The surface this nanobody covered in the models was mostly helical, with a stretch of strand and some loops alongside, and it mixed nonpolar side chains with serines and acidic residues. It belonged to pyrroloquinoline quinone biosynthesis protein PqqD, from Planctomycetota.

The target sequence was: MEINEDFVPATKECIELEELDDGCILYNTEKDEVHSLNITAASIWSCCDGKHSIKEIATIVEECFETRSKLVLEDVLIIVKDFIKKELLKP

The starting nanobody, a VHH of 123 residues, was: EVQLVESGGGLVQPGGSLRLSCAASGFPFSIYWMSWVRQAPGKGLEWIGRILGSSLIDYNPSLESLVTISRDNSKNTLYLQMNSLRAEDTATYYCARGPFMRPSPGISGLNYWGQGTTVTVSS

The predicted pose of the binder on its target:
């Protein structure tokens, strides 16, 4: 699925989360699969509320990590595409 | 050591306004969702809302018109602006941090709490 900066990701309710010191573990109860997220991916996951676009999420990530890298938008796109591939997001 | 210290409470007349602060230390403040919770005398805990960054804010729907949550990551400080205060807003107000970036709405998962600051709304 191709997405751009205007895409509005929303997490599925069937995904259970366990926080670690430096990231989290997601359990997809529909697929019986476990995924490990580093702190950056976990932060992006926490912003996927069905109300904020990729562009808006990138701004929030910049604020959280106190950075103004032009690569943040690209990183958010890559990570959200990975969430889609892993079937973690609502259609 | 995670520390959260609320301030700004006190006596205020009905209809008045008050801004509470929460000074945070001992953790990377800017990457955490931060929450406000209150407890009226003799009542249970009431979740007010949470915030990440400058704009990702979730409020308890019953309080959304009465409060504004904000933060200043450069000062490691969380804020709660309250307006048009009523006697039922008399409570101890706490800031809290959960163990992760997106806690459920409410108090579940909030593991680190400040001591609270007391707001009394009385004529």
């Amino acid at each position: 699925m191709e997405i751009n900066e205007d895409f509005v990701p929303a997490t599925k309710e069937c995904i259970e989360l366990e926080e670690l010191d430096d990231g989290c573990i997601l359990y997809n109860t529909e697929k019986d699969e476990v995924h490990s997220l580093n702190i950056t991916a976990a932060s992006i996951w926490s912003c996927c509320d069905g109300k904020h676009s990729i562009k808006e999420i990138a701004t929030i990530v910049e604020e959280c990590f106190e950075t103004r890298s032009k690569l943040v938008l690209e990183d958010v796109l890559i990570i959200v595409k990975d969430f889609i591939k892993k079937e973690l997001l609502k259609p | 050591e995670v520390q959260l210290v609320e301030s700004g409470g006190g006596l205020v007349q009905p209809g008045g306004s008050l801004r509470l602060s929460c000074a945070a230390s001992g953790f990377p403040f800017s990457i955490y969702w931060m929450s406000w919770v209150r407890q009226a005398p003799g009542k249970g805990l009431e979740w007010i809302g949470r915030i990440l960054g400058s704009s990702l804010i979730d409020y308890n729907p019953s309080l959304e018109s009465l409060v504004t949550i904000s933060r200043d990551n450069s000062k490691n400080t969380l804020y709660l602006q309250m307006n048009s205060l009523r006697a039922e807003d008399t409570a101890t107000y706490y800031c809290a941090r959960g163990p992760f970036m997106r806690p459920s709405p409410g108090i579940s998962g909030l593991n680190y709490w400040g001591q609270g600051t007391t707001v009394t709304v009385s004529s």

Numbering ran sequentially along each chain, without an antibody scheme. Every structure was computed and every effect came from comparing predicted interfaces, so nothing was measured.

Let us begin with how the binder sat. Its CDR1 put Ser30 and Ile31 against target Cys64, and Trp33 on target Ser46. Its CDR2 laid Leu52 and Leu56 against target Ile60, while Ser54 hydrogen-bonded to target Glu63. In its CDR3, Phe100, Met101 and Arg102 together covered the target's Glu19, Ala42, Ser43 and Ser46. This design was the first lead, and each variant was made from the current lead.

After S30M/S54K/L56N/P99Y, the binder showed a loss in predicted affinity. The substitutions replaced the serines bonded to target Cys64 and Glu63, the leucine lying on target Cys47, His52 and Ile60, and a proline that grazed target Glu19. The variant could not be placed reliably, and no single substitution could be blamed.

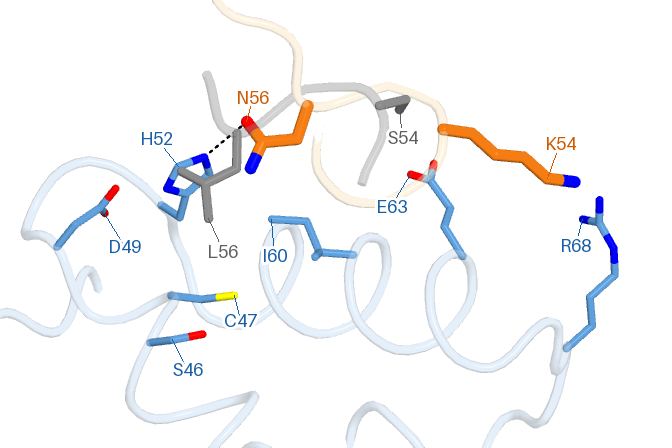
L56N and S54K near target Cys47, His52, Ile60 and Glu63, with old side chains in gray, new ones in orange and target residues in blue. Each close-up shows one of several predicted models, with close polar atoms joined by dashes; only those that persist from model to model count as bonds in the text.

When the binder carried R102S, its predicted affinity fell. The CDR3 arginine had rested against target Ser46, and with serine no dependable pose emerged. Presumably so short a side chain could not cover the same surface.

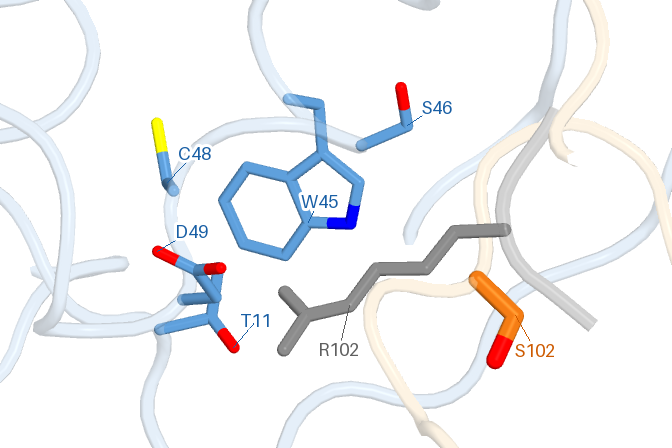
R102S beside target Thr11, Ser46, Cys48 and Asp49.

The variant carrying L56H was predicted to underperform the current lead in binding. Its placement was uncertain, but histidine is more polar than leucine and may have been a poorer partner for target Cys47 and Ile60.

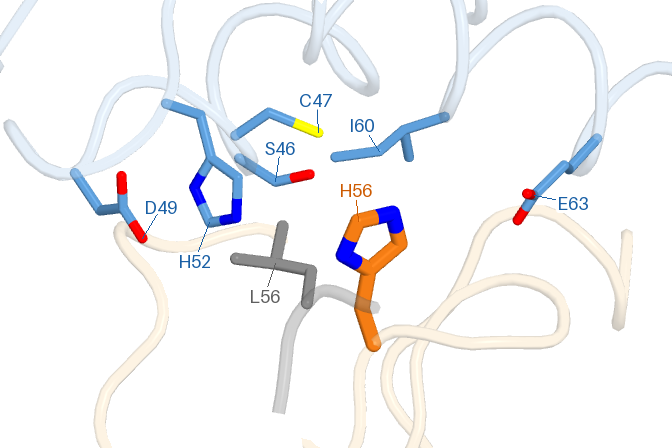
L56H among target Cys47, Asp49, His52 and Ile60.

After L56S, at the same CDR2 position, computed affinity also dropped below the lead's, again without a trustworthy pose. Serine removed most of the side chain, which suggested that the target patch of Cys47, His52 and Ile60 needed a sizeable nonpolar surface against it.

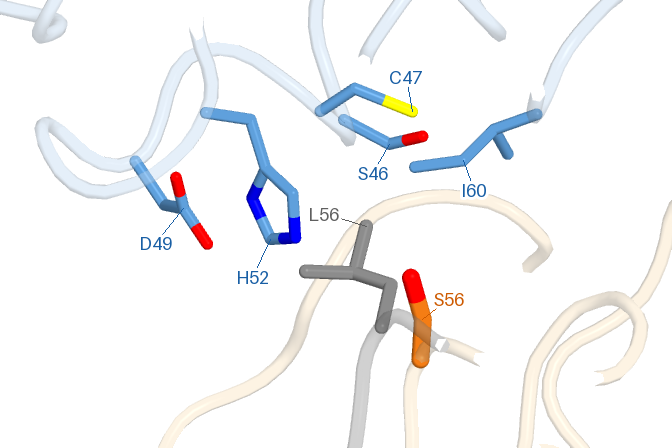
L56S facing target Cys47, His52 and Ile60.

With G53P in the binder, predicted affinity fell sharply and the pose became unreliable. This CDR2 glycine had only brushed target Glu63 and Cys64, so lost contacts explained little. Glycine allows backbone angles that proline forbids, and the loop may have depended on them.

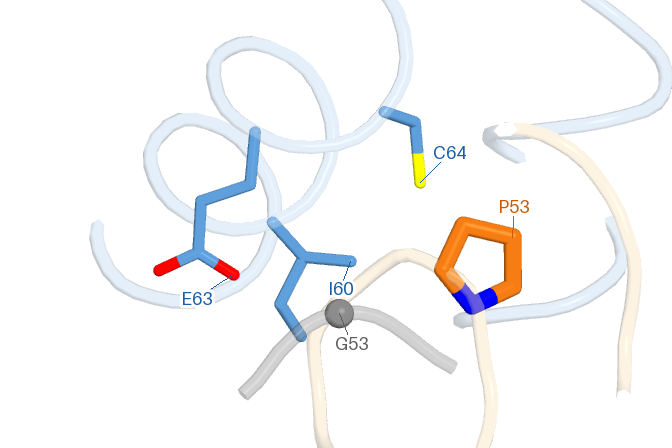
G53P, laid onto the earlier design's pose, near target Ile60, Glu63 and Cys64.

The binder carrying W33Q/S54N/L56T/M101T fell far short of the current lead in modelled binding, and found no convincing position. Gone were the tryptophan bonded to target Ser46, the serine bonded to target Glu63, the leucine on target Ile60 and the methionine on target Ser43. The combined loss of nonpolar bulk was a plausible cause.

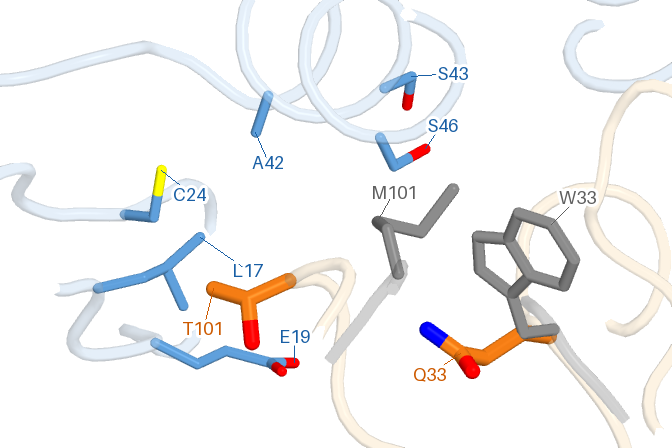
M101T and W33Q, laid onto the earlier design's pose, with target Leu17, Ala42, Ser43 and Ser46.

After L56Y, the binder showed a gain in predicted affinity, and this variant became the current lead. Tyrosine kept the leucine's contacts with target Cys47, His52 and Ile60, and also reached target Asp49, packing against it and forming a hydrogen bond. Its ring apparently supplied the nonpolar surface that histidine and serine had lacked, with a polar tip suited to the acid. Nearby, binder Ser55 gained hydrogen bonds to target Glu63 as binder Ser54 lost its side-chain bond.

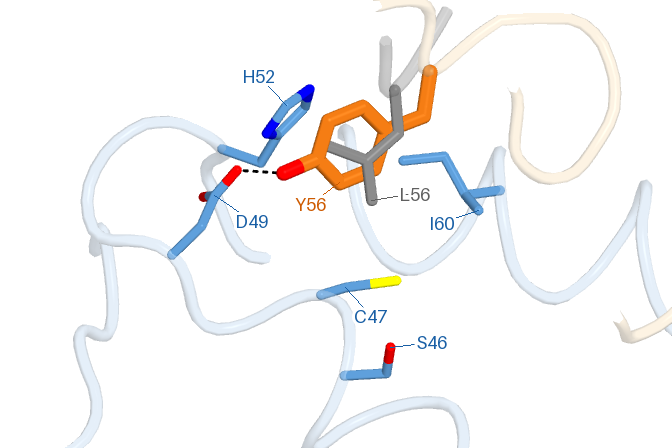
L56Y among target Cys47, Asp49, His52 and Ile60.

When this new lead took on F100R, its computed affinity fell. The CDR3 phenylalanine had lain against target Glu19, Ile39 and Ala42. Arginine formed a salt bridge with that glutamate and hydrogen bonds to the target backbone at Leu20 and Asp21, but gave up both nonpolar contacts, and binder Met101 lost touch with target Trp45. In this setting, the new polar bonds seemingly did not repay the lost packing.

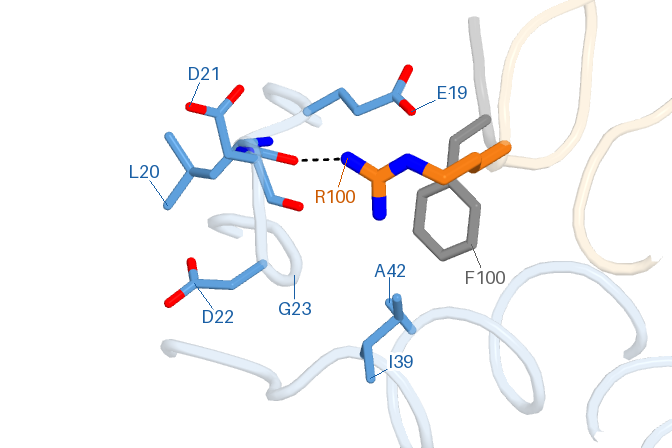
F100R with target Glu19, Leu20, Asp21, Ile39 and Ala42.

The variant carrying R102Y was predicted to bind far more weakly than the current lead, and had no settled pose. In the lead, Arg102 hydrogen-bonded to target Thr11 and Ser46 and lay against target Asp49. A rigid, neutral ring probably could not reproduce the reach and multiple hydrogen-bond donors of arginine, any more than serine could.

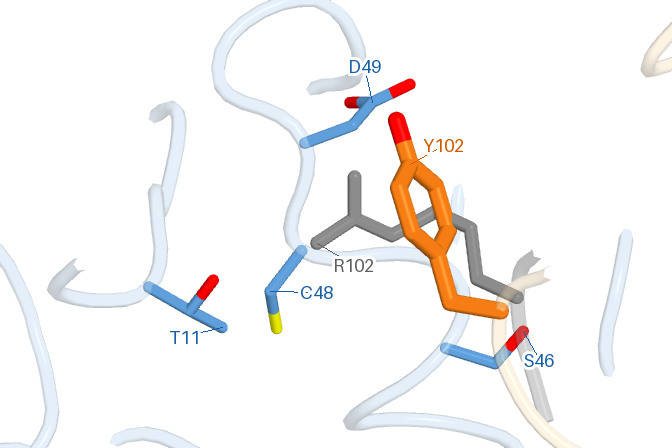
R102Y beside target Thr11, Ser46, Cys48 and Asp49.

After S54L/Y56L/F100R/M101Y, the binder lost predicted affinity relative to the lead. Its Leu54 preserved the contacts with target Glu63, but its Leu56 no longer reached target Asp49, and its Arg100 bonded only to the backbone of target Asp21. Binder Tyr101 gained a hydrogen bond to the backbone of target Gly23 while dropping the methionine's contacts with target Leu17, Cys24, Trp45 and Ser46. Together these losses appeared to outweigh the gains, including a salt bridge from binder Arg102 to target Asp49.

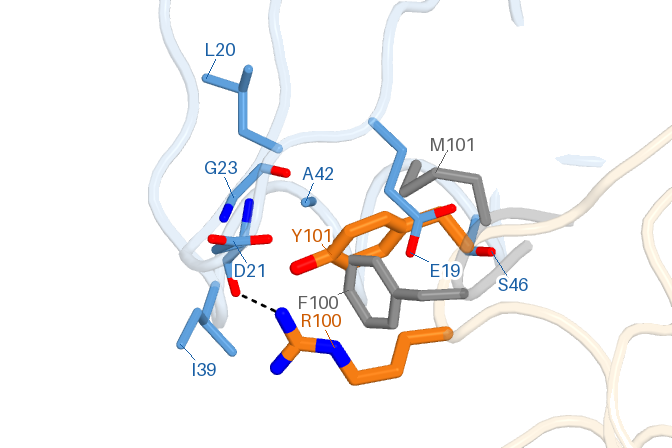
M101Y and F100R near target Glu19, Asp21, Gly23 and Ala42.

With M101F, the binder's predicted affinity rose, and the substitution joined L56Y in the current lead. Here the contacts offered little explanation. Phenylalanine touched only target Leu17 and Glu19, whereas methionine had also reached target Cys24, Ala42, Trp45 and Ser46. Binder Phe100 lost its backbone bond to target Glu19, although binder Ser30 regained packing against target Cys64. Perhaps a stiffer side chain helped to settle CDR3.

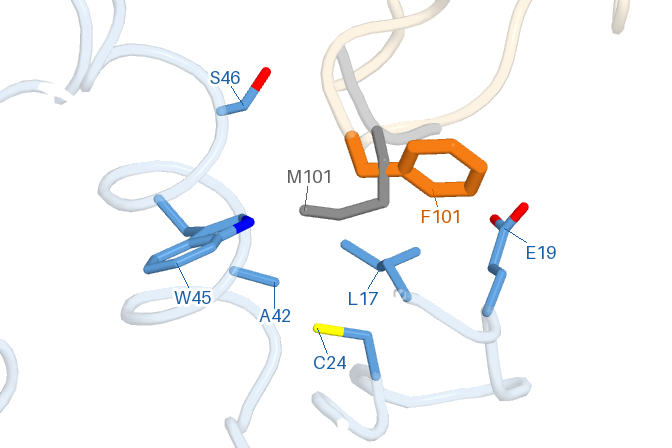
M101F among target Leu17, Glu19, Cys24, Ala42 and Trp45.

The binder carrying W33F/S54L/F100R/N111D outperformed the current lead in modelled binding, and all four substitutions were kept. Its Arg100 made the salt bridge to target Glu19 and the bonds to the backbone of target Leu20 and Asp21, while its Phe101 spread onto target Gly23, Ala42 and Ser43. Binder Phe33 lost the tryptophan's hydrogen bond to target Ser46, binder Leu54 held on to target Glu63, and binder Asp111 made no lasting contact.

You will recall that F100R alone had lowered predicted affinity. Arginine may have been more useful once a neighbouring phenylalanine covered target Ala42, but the gain belonged to the four substitutions as a group.

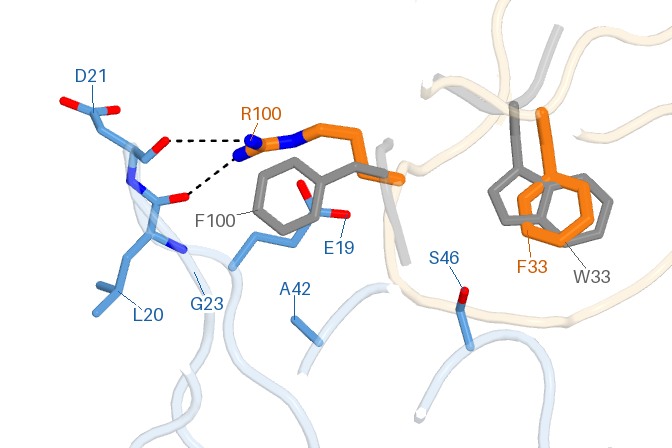
F100R and W33F with target Glu19, Leu20, Asp21 and Ser46.

After I31W/L52T/G53I/F101Q, predicted affinity suffered a large loss, and the binder could not be positioned with confidence. Its Ile31 had covered target Cys64 and Phe65, its Leu52 target Ile60 and Cys64, and its Phe101 the patch around target Leu17 and Ala42. Disturbing any of these nonpolar contacts, or replacing the CDR2 glycine, could have been responsible.

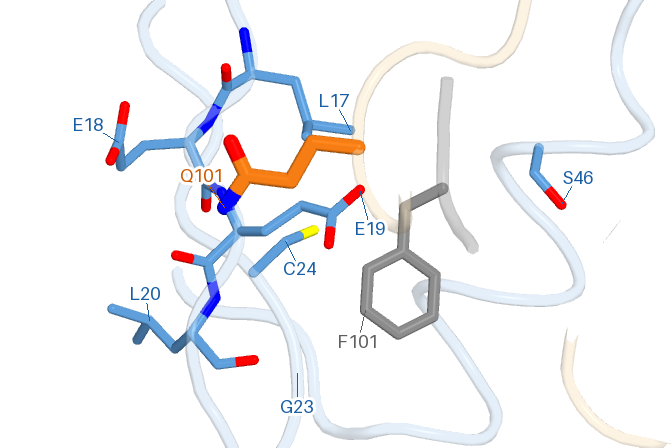
F101Q, laid onto the earlier design's pose, near target Leu17, Glu19, Gly23 and Cys24.

When the binder carried L54K/Y56L/R100F/D111N, its computed affinity declined. Its Lys54 made the same contacts with target Glu63 as leucine had, with no salt bridge. Its Leu56 lost the bond to target Asp49, and its Phe100 traded the arginine's polar network for a contact with target Ala42. Losing those bonds to the target's acidic residues seemed the likeliest cause, though neither change was isolated here.

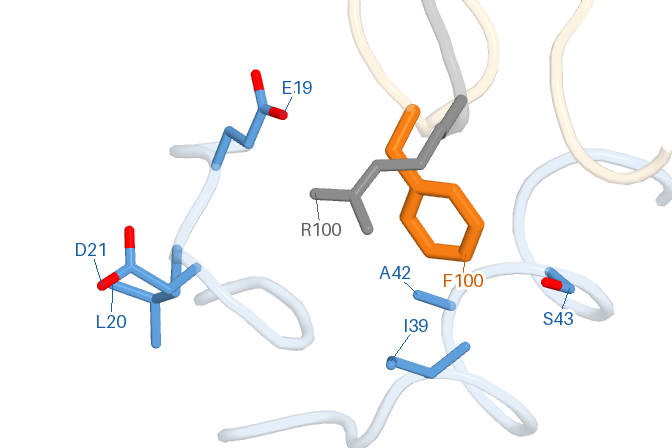
R100F near target Glu19, Leu20, Asp21 and Ala42.

The variant carrying P28E roughly matched the current lead in predicted binding, and was not carried forward. Neither proline nor glutamate at this CDR1 position touched the target consistently, which fitted the lack of effect.

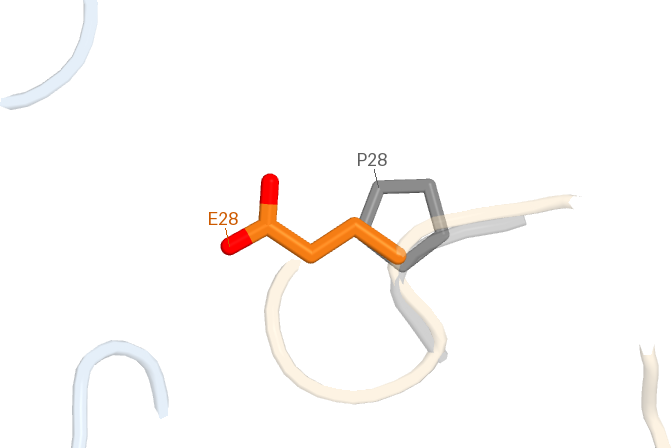
P28E, with no target residue close enough to be drawn.

After L54S/Y56L/R100L/F101P, the binder showed a steep loss in predicted affinity. Its Leu100 touched only target Ile39, leaving no salt bridge, and its Pro101 kept only part of the phenylalanine's footprint while adding target Cys24. In CDR2, Ser54 regained a bond to target Glu63, but Ser55 lost its own. Target Asp49 also lost its tyrosine partner and had binder Asp58 close by, a pairing of like charges that may have added to the cost.

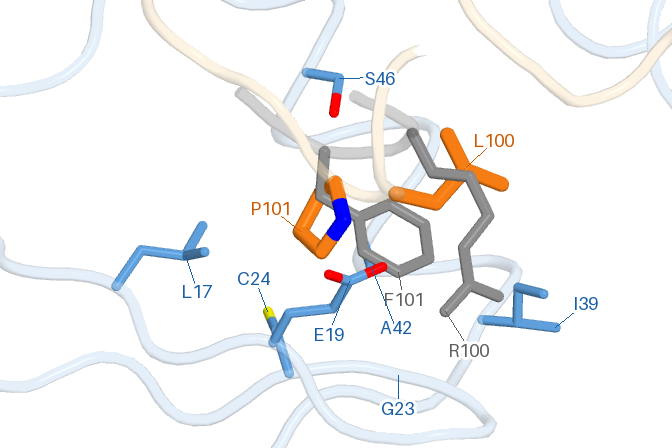
F101P and R100L with target Leu17, Glu19, Cys24, Ile39 and Ala42.

With S30V, the binder's modelled affinity fell a long way, and no reliable pose remained. This CDR1 serine had hydrogen-bonded to the backbone of target Cys64. Valine has no hydroxyl to make that bond, and its branched shape may also have crowded the site.

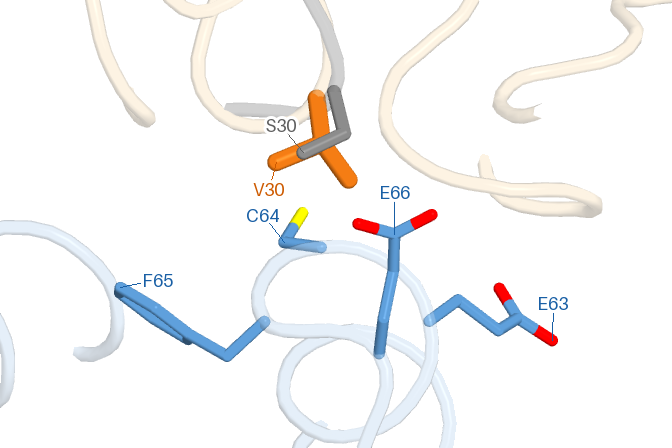
S30V, laid onto the earlier design's pose, beside target Glu63, Cys64, Phe65 and Glu66.

The binder carrying F101P alone was predicted to underperform the current lead by a wide margin, with its placement unresolved. The phenylalanine had spanned target Leu17, Glu19, Gly23, Ala42 and Ser43. Proline offers much less surface and constrains the backbone, and either property could have unsettled CDR3.

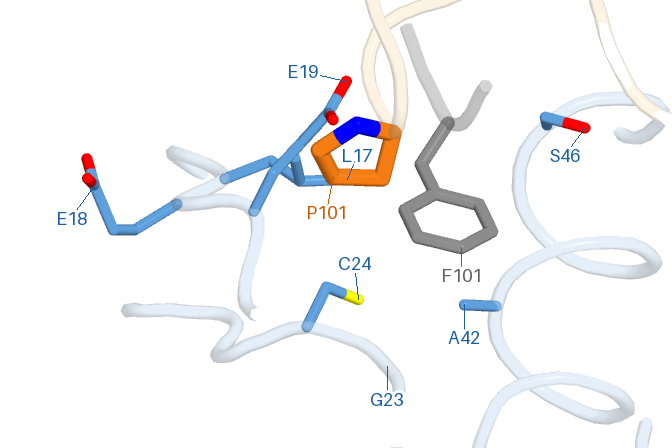
F101P, laid onto the earlier design's pose, near target Leu17, Glu19, Gly23 and Ala42.

After P103T, the binder showed a large gain in predicted affinity and became the current lead. The CDR3 proline had rested on target Ser46, yet threonine made no persistent contact, so the benefit was probably indirect. Binder Phe101 now reached target Cys24, binder Arg102 bonded to target Thr11, and binder Ser30 touched target Glu66. Releasing the proline's constraint may have let its neighbours seat more fully.

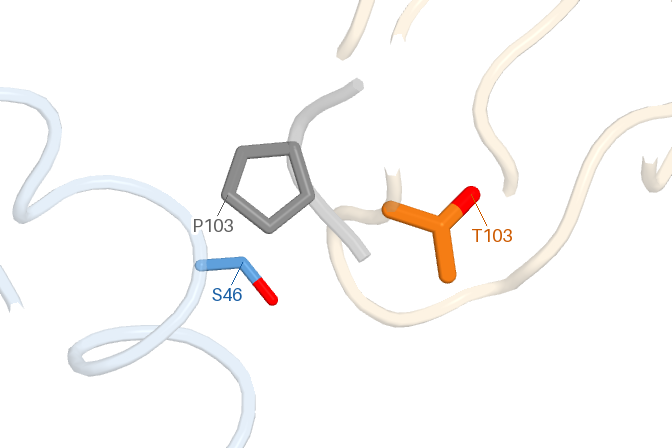
P103T beside target Ser46.

That variant was the best design overall. It carried W33F/S54L/L56Y/F100R/M101F/P103T/N111D, had a confidently modelled interface, and was predicted to bind far better than the starting nanobody.

Its sequence was: EVQLVESGGGLVQPGGSLRLSCAASGFPFSIYFMSWVRQAPGKGLEWIGRILGLSYIDYNPSLESLVTISRDNSKNTLYLQMNSLRAEDTATYYCARGPRFRTSPGISGLDYWGQGTTVTVSS

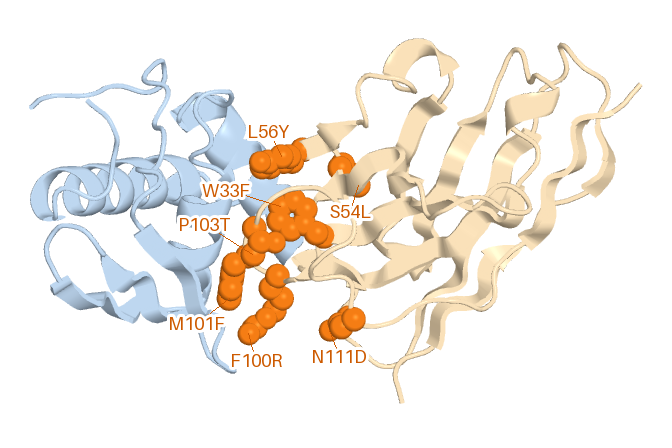
The whole final complex, with the target in pale blue, the binder in pale orange and the side chains that differ from the start as orange spheres.

So what did this target want from a binder? In CDR1 and CDR2, the predictions favored a small hydrogen-bonding serine at position 30 against the backbone of target Cys64, and tyrosine at 56, covering target Cys47, His52 and Ile60 while bonding to target Asp49. Binder Ile31 and Leu52 supplied nonpolar packing, though neither was tested alone. Binder positions 54 and 55 held target Glu63, with position 54 making its backbone bond whether it was serine, leucine or lysine.

In CDR3, the predictions favored phenylalanine at 101 between target Leu17 and Ala42, arginine at 102 reaching target Thr11 and Ser46, and threonine over proline at 103. Arginine at 100 paired with target Glu19, but was favored only in the company of other substitutions. The things to avoid in the binder were proline at 53 or 101, valine at 30, serine or histidine at 56, and serine or tyrosine in place of Arg102.